The target was a secretion system C-terminal sorting domain-containing protein from unclassified Bacteroidota, possibly a single domain of it.

Target sequence: MIVHPNPASSMLFVKLPGGLNALEIRITDIMGKHIQTISPQAAFSELSFPIQLENGLYFIEALNKTSILARQKIMIVK

Starting antibody Fv, with heavy (HC) and light (LC) chains each numbered sequentially: VH: EVKLVESGGGLVQPGGSLSLSCAASGFTLGNFTMTWVRQPPGKALEWLALISTEFEEDTTEYSASVKGRFTISRDNSQSILYLQMNALRAEDSATYYCTRLREGIGAMDYWGQGTTLTVSS VL: DIQMTQSPASLSVSVGETVTITCRATKNIGNDLAWYQQKQGRSPQLLVYAASILEDGVPSRFSGSGSGTQFSLRINSLQSEDFGNYYCQHTKKVPLTFGGGTKLEIK

Predicted structure:
Amino acid sequence: MIVHPNPASSMLFVKLPGGLNALEIRITDIMGKHIQTISPQAAFSELSFPIQLENGLYFIEALNKTSILARQKIMIVK
Amino acid sequence: EVKLVESGGGLVQPGGSLSLSCAASGFTLGNFTMTWVRQPPGKALEWLALISTEFEEDTTEYSASVKGRFTISRDNSQSILYLQMNALRAEDSATYYCTRLREGIGAMDYWGQGTTLTVSS
Amino acid sequence: DIQMTQSPASLSVSVGETVTITCRATKNIGNDLAWYQQKQGRSPQLLVYAASILEDGVPSRFSGSGSGTQFSLRINSLQSEDFGNYYCQHTKKVPLTFGGGTKLEIK
């Protein structure tokens, strides 16, 4: 999974490798708090969405019904 | 049943070192963000440090009061959380608690019974 | 860093009274606020998370409210087991600061 830009400020772009069937993209912070969840209507190879996050370290997770398929660390710098 | 049991407190001279342990049971330690919190006698609670989940690369953060002196770590296979404390000062005298953050929320849903550190000359 | 100002520092009240404890954050924390109860000689216990959601097993006489920078914990019809210390804490971001505490005593 590729998440860009990194650092990010107002938008994130998520690209999934072929063969991953993610239902959600979830943003978590270092405390494990669920900050934002994106549930696209259809399967995607690439997704973009706005963010309004404070500066700091976050993790972007791609999920299906039962498991986390991929995860990437990202820095927010505004 | 989730349980957290701290140990390793005692009497230490100023400038000394001590390692605290927290035995965790009833959950998979590496799946949760864990913290240490202290409370000096008759005083308020103070957050000291956290260690994120193993899936967040065990990333650590510290309060300014202990950064550079204290180190949080854990052994997920043995289900033990640690706090290494160096360069101890009188103001470090407190009861020390390990705590678990609730997934998704960040509130401290379980606390141990505490272990007491006294730093005196 | 986000600081939490809790008031009052202590309160002397009788059983059956209604008590309100307040907590103010120096920055907007949305609803990222928890309340803890600590009885004398014991560990803190979670009472409220997300500003207003009661932890399982907490009596309904407790209620949390507020958002942004102003928060309250209300205890209706105070019981003898409710005496002790109360702490607010933000869960917005590190450092996770606590309020100074409120000691609730029997009058």
């Amino acid at each position: 999974m590729i998440v860009h830009p990194n650092p990010a400020s107002s938008m994130l772009f998520v690209k999934l490798p072929g063969g991953l069937n993610a239902l959600e993209i979830r943003i978590t912070d270092i405390m494990g708090k669920h900050i934002q969840t994106i549930s696209p209507q259809a399967a995607f190879s690439e997704l973009s969405f706005p963010i309004q996050l404070e500066n700091g370290l976050y993790f972007i997770e791609a999920l299906n019904k039962t498991s986390i398929l991929a995860r990437q660390k990202i820095m927010i710098v505004k | 049943e989730v349980k957290l049991v701290e140990s390793g407190g005692g009497l230490v001279q100023p400038g000394g070192s001590l390692s605290l342990s927290c035995a965790a049971s009833g959950f998979t330690l590496g799946n949760f963000t864990m913290t240490w919190v202290r409370q000096p006698p008759g005083k308020a609670l103070e957050w000291l440090a956290l260690i994120s989940t193993e899936f967040e690369e065990d990333t650590t953060e510290y309060s300014a009061s202990v950064k550079g002196r204290f180190t949080i770590s854990r052994d997920n296979s043995q289900s033990i959380l640690y706090l290494q404390m160096n360069a101890l000062r009188a103001e470090d005298s407190a009861t020390y608690y390990c705590t678990r953050l609730r997934e998704g929320i960040g509130a401290m849903d379980y606390w141990g019974q505490g272990t007491t550190l006294t730093v005196s000359s | 860093d986000i600081q939490m100002t809790q008031s009052p520092a202590s309160l002397s009240v009788s059983v059956g009274e209604t008590v309100t404890i307040t907590c103010r954050a120096t920055k907007n924390i949305g609803n990222d606020l928890a309340w803890y109860q600590q009885k004398q000689g014991r560990s803190p216990q979670l009472l409220v998370y997300a500003a207003s959601i009661l932890e399982d097993g907490v009596p309904s006489r407790f209620s949390g409210s507020g958002s942004g920078t102003q928060f309250s914990l209300r205890i209706n019809s105070l019981q003898s087991e409710d005496f002790g210390n109360y702490y607010c804490q933000h869960t917005k971001k590190v450092p996770l600061t606590f309020g100074g505490g409120t000691k609730l005593e029997i009058k």

All structures and binding effects here are model predictions, and none should be taken as an experimental result.

The first candidate combined HC Phe55Leu, Glu57Arg, Leu101Lys and Glu103Tyr, and was predicted to grip the target far less firmly than the starting design. It had no reliable pose. Originally, HC Phe55 lay against target Arg71, HC Glu57 formed a salt bridge with target Lys73, and HC Leu101 covered target Met31, while HC Glu103 only grazed the surface. Placing positive charges beside a lysine and a methionine may have been costly, but no swap was tested alone.

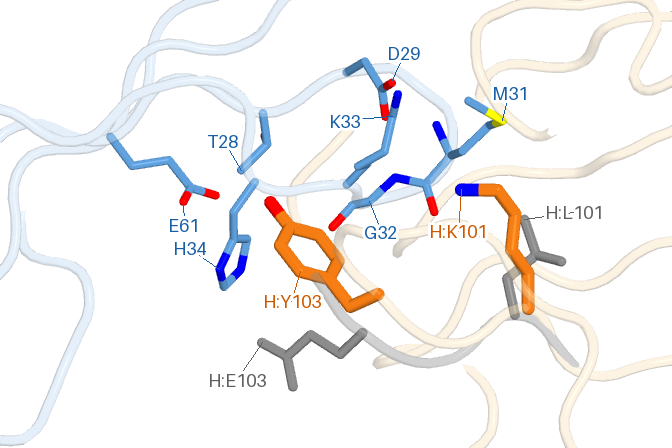
HC Glu103Tyr and Leu101Lys laid onto the earlier pose near target Met31, Gly32 and His34, with old side chains gray, new ones orange and target residues blue. Throughout, dashed lines are the polar contacts of just the one model drawn; the text follows the consensus of the predictions, so the two can differ.

HC Ser52Asn, Glu56Asp, Leu101Pro and Ile105Phe were next built into the starting design, giving a much weaker predicted binder. Its placement was uncertain. HC Ser52 had touched target Ile30, and HC Glu56 had hydrogen-bonded to target Thr28 and rested on Phe59. The shorter aspartate may have fallen short, and proline may have distorted CDR-H3 beside target Met31.

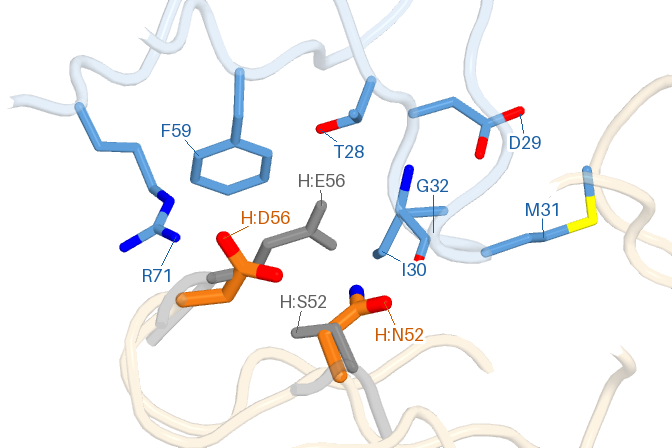
HC Glu56Asp and Ser52Asn laid onto the earlier pose near target Thr28, Ile30 and Phe59.

Predicted affinity following HC Leu50Pro and LC Leu96Tyr turned out far lower, and the complex could not be modelled with confidence. The leucines had contacted target Ile30 and Met31, respectively. Proline tends to disrupt strands and tyrosine needs more room, so either could have spoiled this hydrophobic fit.

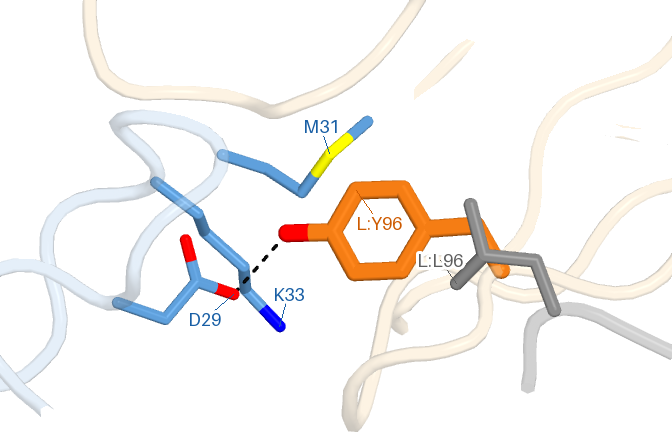
LC Leu96Tyr with target Asp29, Met31 and Lys33.

When HC Leu50Lys was introduced alone, predicted binding was greatly weakened. No dependable pose emerged. Leucine had offered target Ile30 a nonpolar surface, and burying a charge there probably carried a heavy penalty. The starting sequence remained the best design so far.

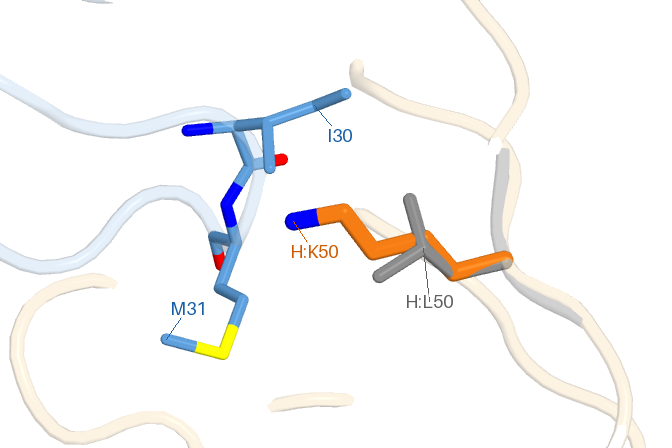
HC Leu50Lys laid onto the earlier pose beside target Ile30 and Met31.

After HC Glu56Tyr, the modelled interface was plausibly more stable. Glutamate had reached target Thr28 and Phe59. Tyrosine lay against target Gly32, Phe59 and Arg71 and hydrogen-bonded to target Glu61, suggesting that this site suited a broad ring with a polar tip. HC Phe55 also gained contact with target Ile68, and HC Thr59 a hydrogen bond to target Lys73, although HC Thr33 lost its hold on target Ile30 and Met31. This became the best design so far.

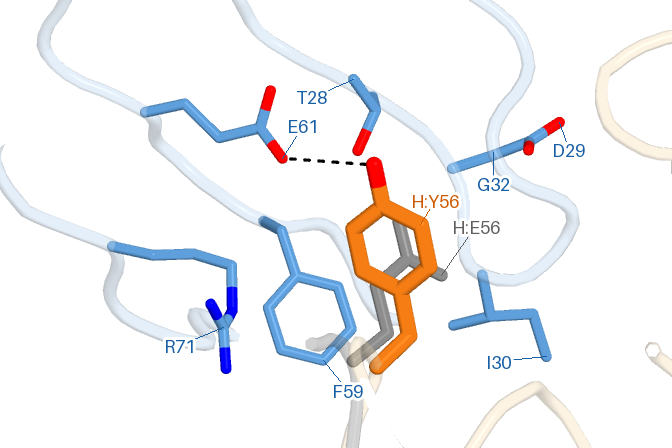
HC Glu56Tyr with target Thr28, Gly32, Phe59, Glu61 and Arg71.

The candidate carrying HC Thr33Asn, Leu50Ser and Glu57Asp with LC Thr91Asn was predicted to associate less readily than the best design so far. HC Asn33 bonded to the backbone of target Met31, and LC Asn91 kept the backbone bond to target Lys33. However, HC Ser50 gave up the packing on target Ile30 and Met31, and HC Asp57 lost target Phe59 and the Lys73 salt bridge. Those losses apparently outweighed the gains.

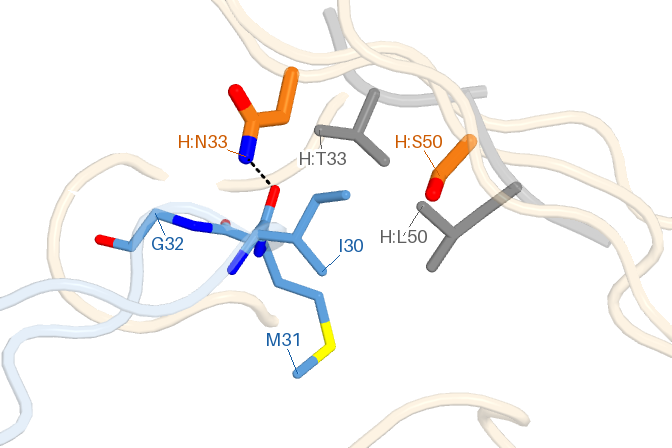
HC Thr33Asn and Leu50Ser with target Ile30, Met31 and Gly32.

HC Gly104Ile with LC Val94Ala yielded a binder expected to hold the target less firmly. Glycine had made a backbone-to-backbone hydrogen bond with target Met31, whereas isoleucine merely brushed target Lys33. Its branching close to the main chain may have hindered that pairing. LC position 94 had only a faint contact with target Met31 before and after.

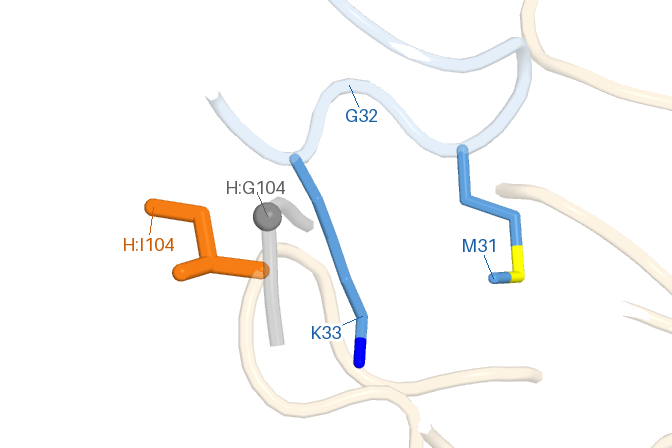
HC Gly104Ile with target Met31, Gly32 and Lys33.

A candidate with HC Thr59Asp and Leu101Arg was built from the best design so far and was by far the weaker predicted binder. Its pose was unresolved. HC Thr59 had both touched target Ile30 and hydrogen-bonded to Lys73, and HC Leu101 had covered target Met31. Each swap brought a charge next to a nonpolar side chain, a likely liability.

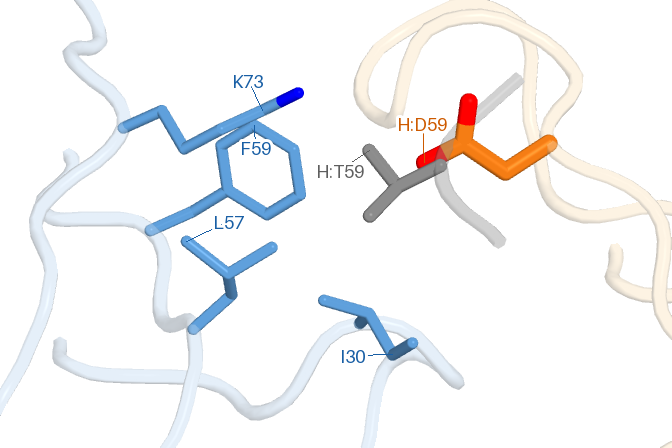
HC Thr59Asp with target Ile30, Phe59 and Lys73.

Following HC Phe55Pro, Thr59Val and Leu101Val with LC Asp32Arg, computed affinity came out lower. HC Pro55 kept the backbone bond to target Arg71 but lost the ring's packing. HC Val59 still met target Ile30 but had no hydroxyl for Lys73, and HC Val101 no longer reached target Met31. LC Arg32 replaced a salt bridge to target Lys33 with a probably repulsive pairing of like charges.

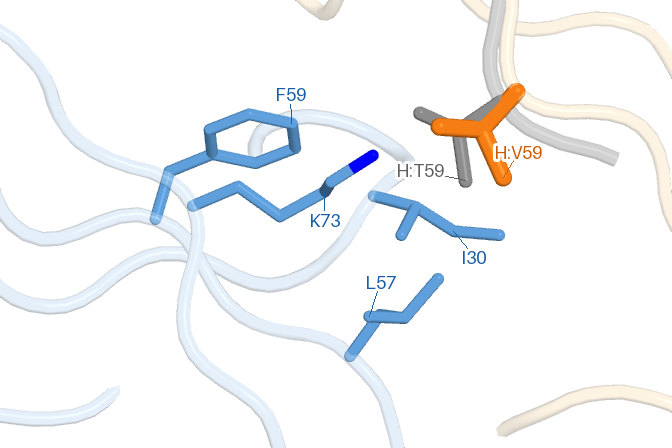
HC Thr59Val with target Ile30, Phe59 and Lys73.

With HC Leu50Gly introduced into the best design so far, predicted binding was weakened. Leucine had packed against target Ile30 and Met31, while glycine scarcely reached Met31. The pose shifted, bringing some new contacts but breaking the bond between HC Thr59 and target Lys73. The leucine's bulk seemed to help seat the target.

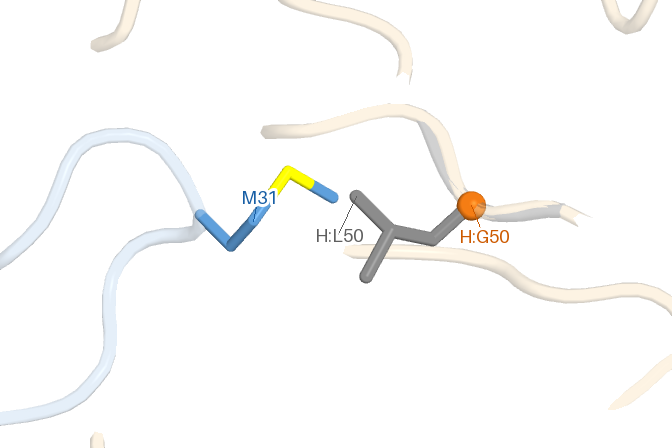
HC Leu50Gly near target Met31, with the old binder laid onto the new pose.

The interface after HC Phe55Tyr and Gly104Arg was plausibly more stable in the model. HC Tyr55 retained the contacts with target Ile68 and Arg71 and added packing and a hydrogen bond to target Glu61. HC Arg104 preserved the backbone pairing with target Met31 and also lay against Gly32. Either could have supplied the gain, and both were carried into the new best design so far.

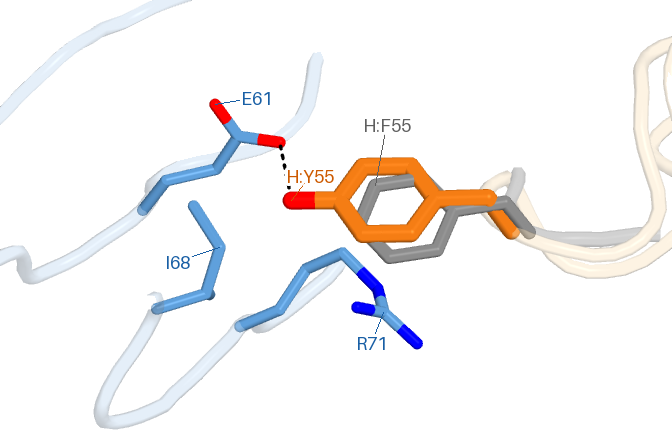
HC Phe55Tyr with target Glu61, Ile68 and Arg71.

With HC Ser52Val, Tyr55Phe and Leu101Val plus LC Lys93Asp, the candidate was predicted to associate far less readily. It found no convincing pose. LC Lys93 had formed a salt bridge with target Glu54, which aspartate would be expected to repel. The swaps also removed the hydroxyl that bonded to target Glu61, shortened the cover over target Met31 and added bulk beside target Ile30, so the cause could not be isolated.

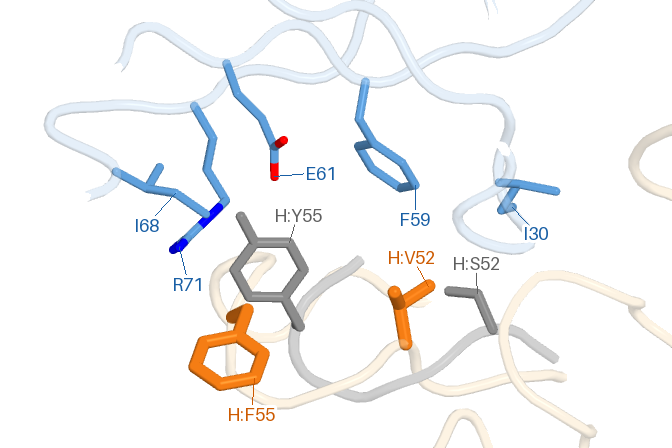
HC Tyr55Phe and Ser52Val with target Ile30, Glu61, Ile68 and Arg71.

HC Thr33Ile, Ser52Ala and Tyr55Ala with LC Val94Leu yielded a binder predicted to grip more firmly. HC Ile33 now packed against target Met31, and LC Leu94 reached both Ile30 and Met31, where the old residues had made little contact. HC Ala52 drew back from target Ile30, while HC Tyr56 gained contact with it. HC Ala55 kept only the backbone bond to target Arg71. Fuller hydrophobic enclosure of target Ile30 and Met31 probably offset the lost ring. This candidate became the best design so far.

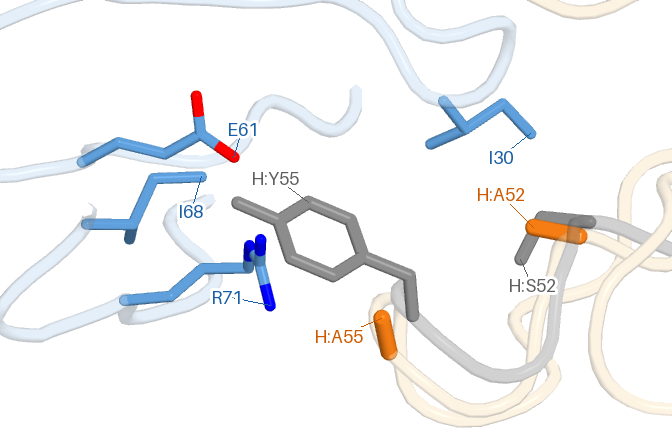
HC Tyr55Ala and Ser52Ala with target Ile30, Glu61, Ile68 and Arg71.

The HC Ile33Phe candidate, built from that design, was a much weaker binder in the prediction. Phenylalanine touched target Ile30 as well as Met31, but HC Tyr56 lost its contacts with target Thr28 and Ile30. The larger ring may have crowded the site at the tyrosine's expense.

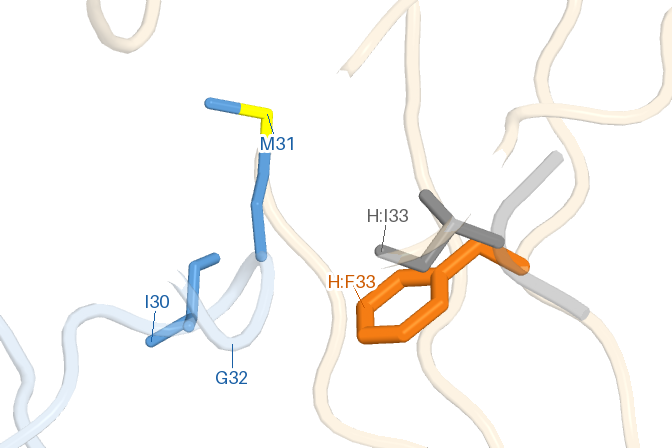
HC Ile33Phe with target Ile30, Met31 and Gly32.

Predicted affinity following LC Leu96Asn turned out about the same. Asparagine, close to leucine in size, still packed against target Met31, suggesting that this position could tolerate some polarity. The swap was not kept.

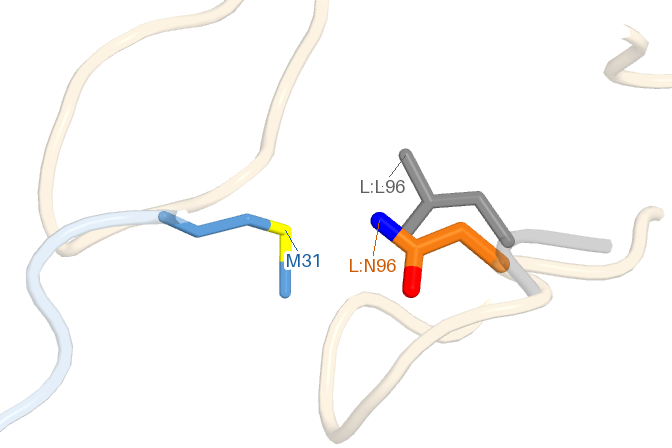
LC Leu96Asn with target Met31.

When LC Thr91Ser was introduced, modelled binding was left essentially unchanged. Both residues made the backbone hydrogen bond to target Lys33, which evidently did not need threonine's methyl group. Threonine was retained.

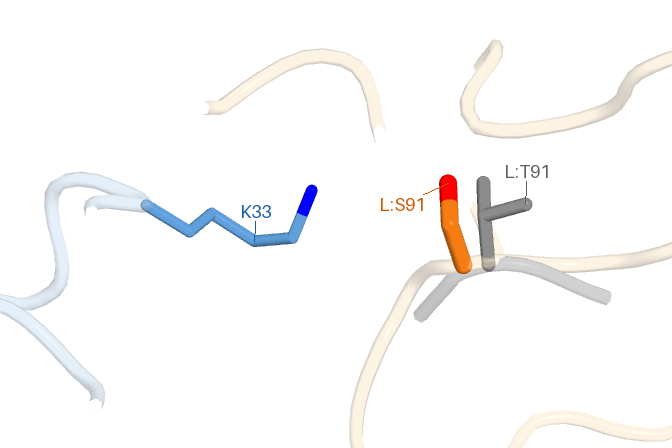
LC Thr91Ser with target Lys33.

After HC Arg104Gly and Asp109Leu with LC Ile53Thr and Leu94Val, the predicted interface was plausibly less stable. HC Arg104 had run along target Met31 through His34, and glycine kept no lasting contact there. LC Val94 lost target Ile30 and only skimmed Met31, and HC Leu101 lost Met31 too. HC position 109 and LC position 53 had no stable target contact in either form, so the two reversions were the likelier cause.

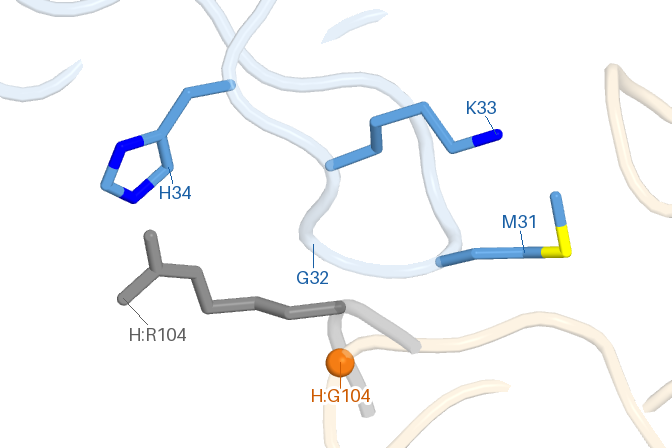
HC Arg104Gly with target Met31, Gly32, Lys33 and His34.

The HC Leu50Ile candidate was predicted to associate about as readily as the best design so far. Isoleucine kept the contact with target Met31 but not Ile30, and its similar nonpolar bulk apparently sufficed. Leucine stayed.

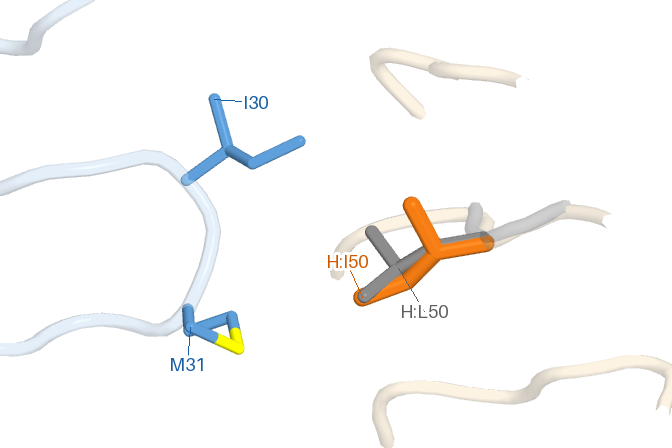
HC Leu50Ile with target Ile30 and Met31.

The best design overall differed from the start by HC Thr33Ile, Ser52Ala, Phe55Ala, Glu56Tyr and Gly104Arg and LC Val94Leu. It was predicted to bind far better, with a confidently modelled interface.

Final sequence: VH: EVKLVESGGGLVQPGGSLSLSCAASGFTLGNFIMTWVRQPPGKALEWLALIATEAYEDTTEYSASVKGRFTISRDNSQSILYLQMNALRAEDSATYYCTRLRERIGAMDYWGQGTTLTVSS VL: DIQMTQSPASLSVSVGETVTITCRATKNIGNDLAWYQQKQGRSPQLLVYAASILEDGVPSRFSGSGSGTQFSLRINSLQSEDFGNYYCQHTKKLPLTFGGGTKLEIK

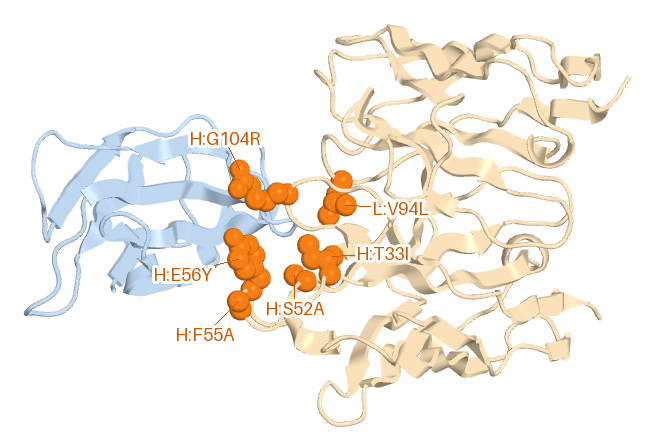
The whole final complex, with the target pale blue, the binder pale orange and side chains that differ from the start as orange spheres.

The predictions favored enclosing target Ile30 and Met31 with medium-sized aliphatic side chains at HC 33, 50 and 101 and LC 94, with leucine or asparagine at LC 96. They also favored tyrosine at HC 56, packed against target Phe59 and Arg71 and hydrogen-bonded to target Thr28 and Glu61. Alanine was acceptable at HC 52 and 55 alongside the added hydrophobic packing.

Around that core, the preferred design matched the target's charges: HC Glu57 and Thr59 met target Lys73, LC Asp32 met target Lys33, and LC Lys93 met target Glu54. HC Arg104, HC Ile105 and LC Thr91 supplied backbone hydrogen bonds to the target's Met31 to Lys33 stretch.

The clearest things to avoid, according to the predictions, were lysine or glycine at HC 50 and phenylalanine at HC 33. Combined swaps also argued, less directly, against reversing the paired charges, shortening HC Glu57, or putting a charged or smaller residue at HC 101.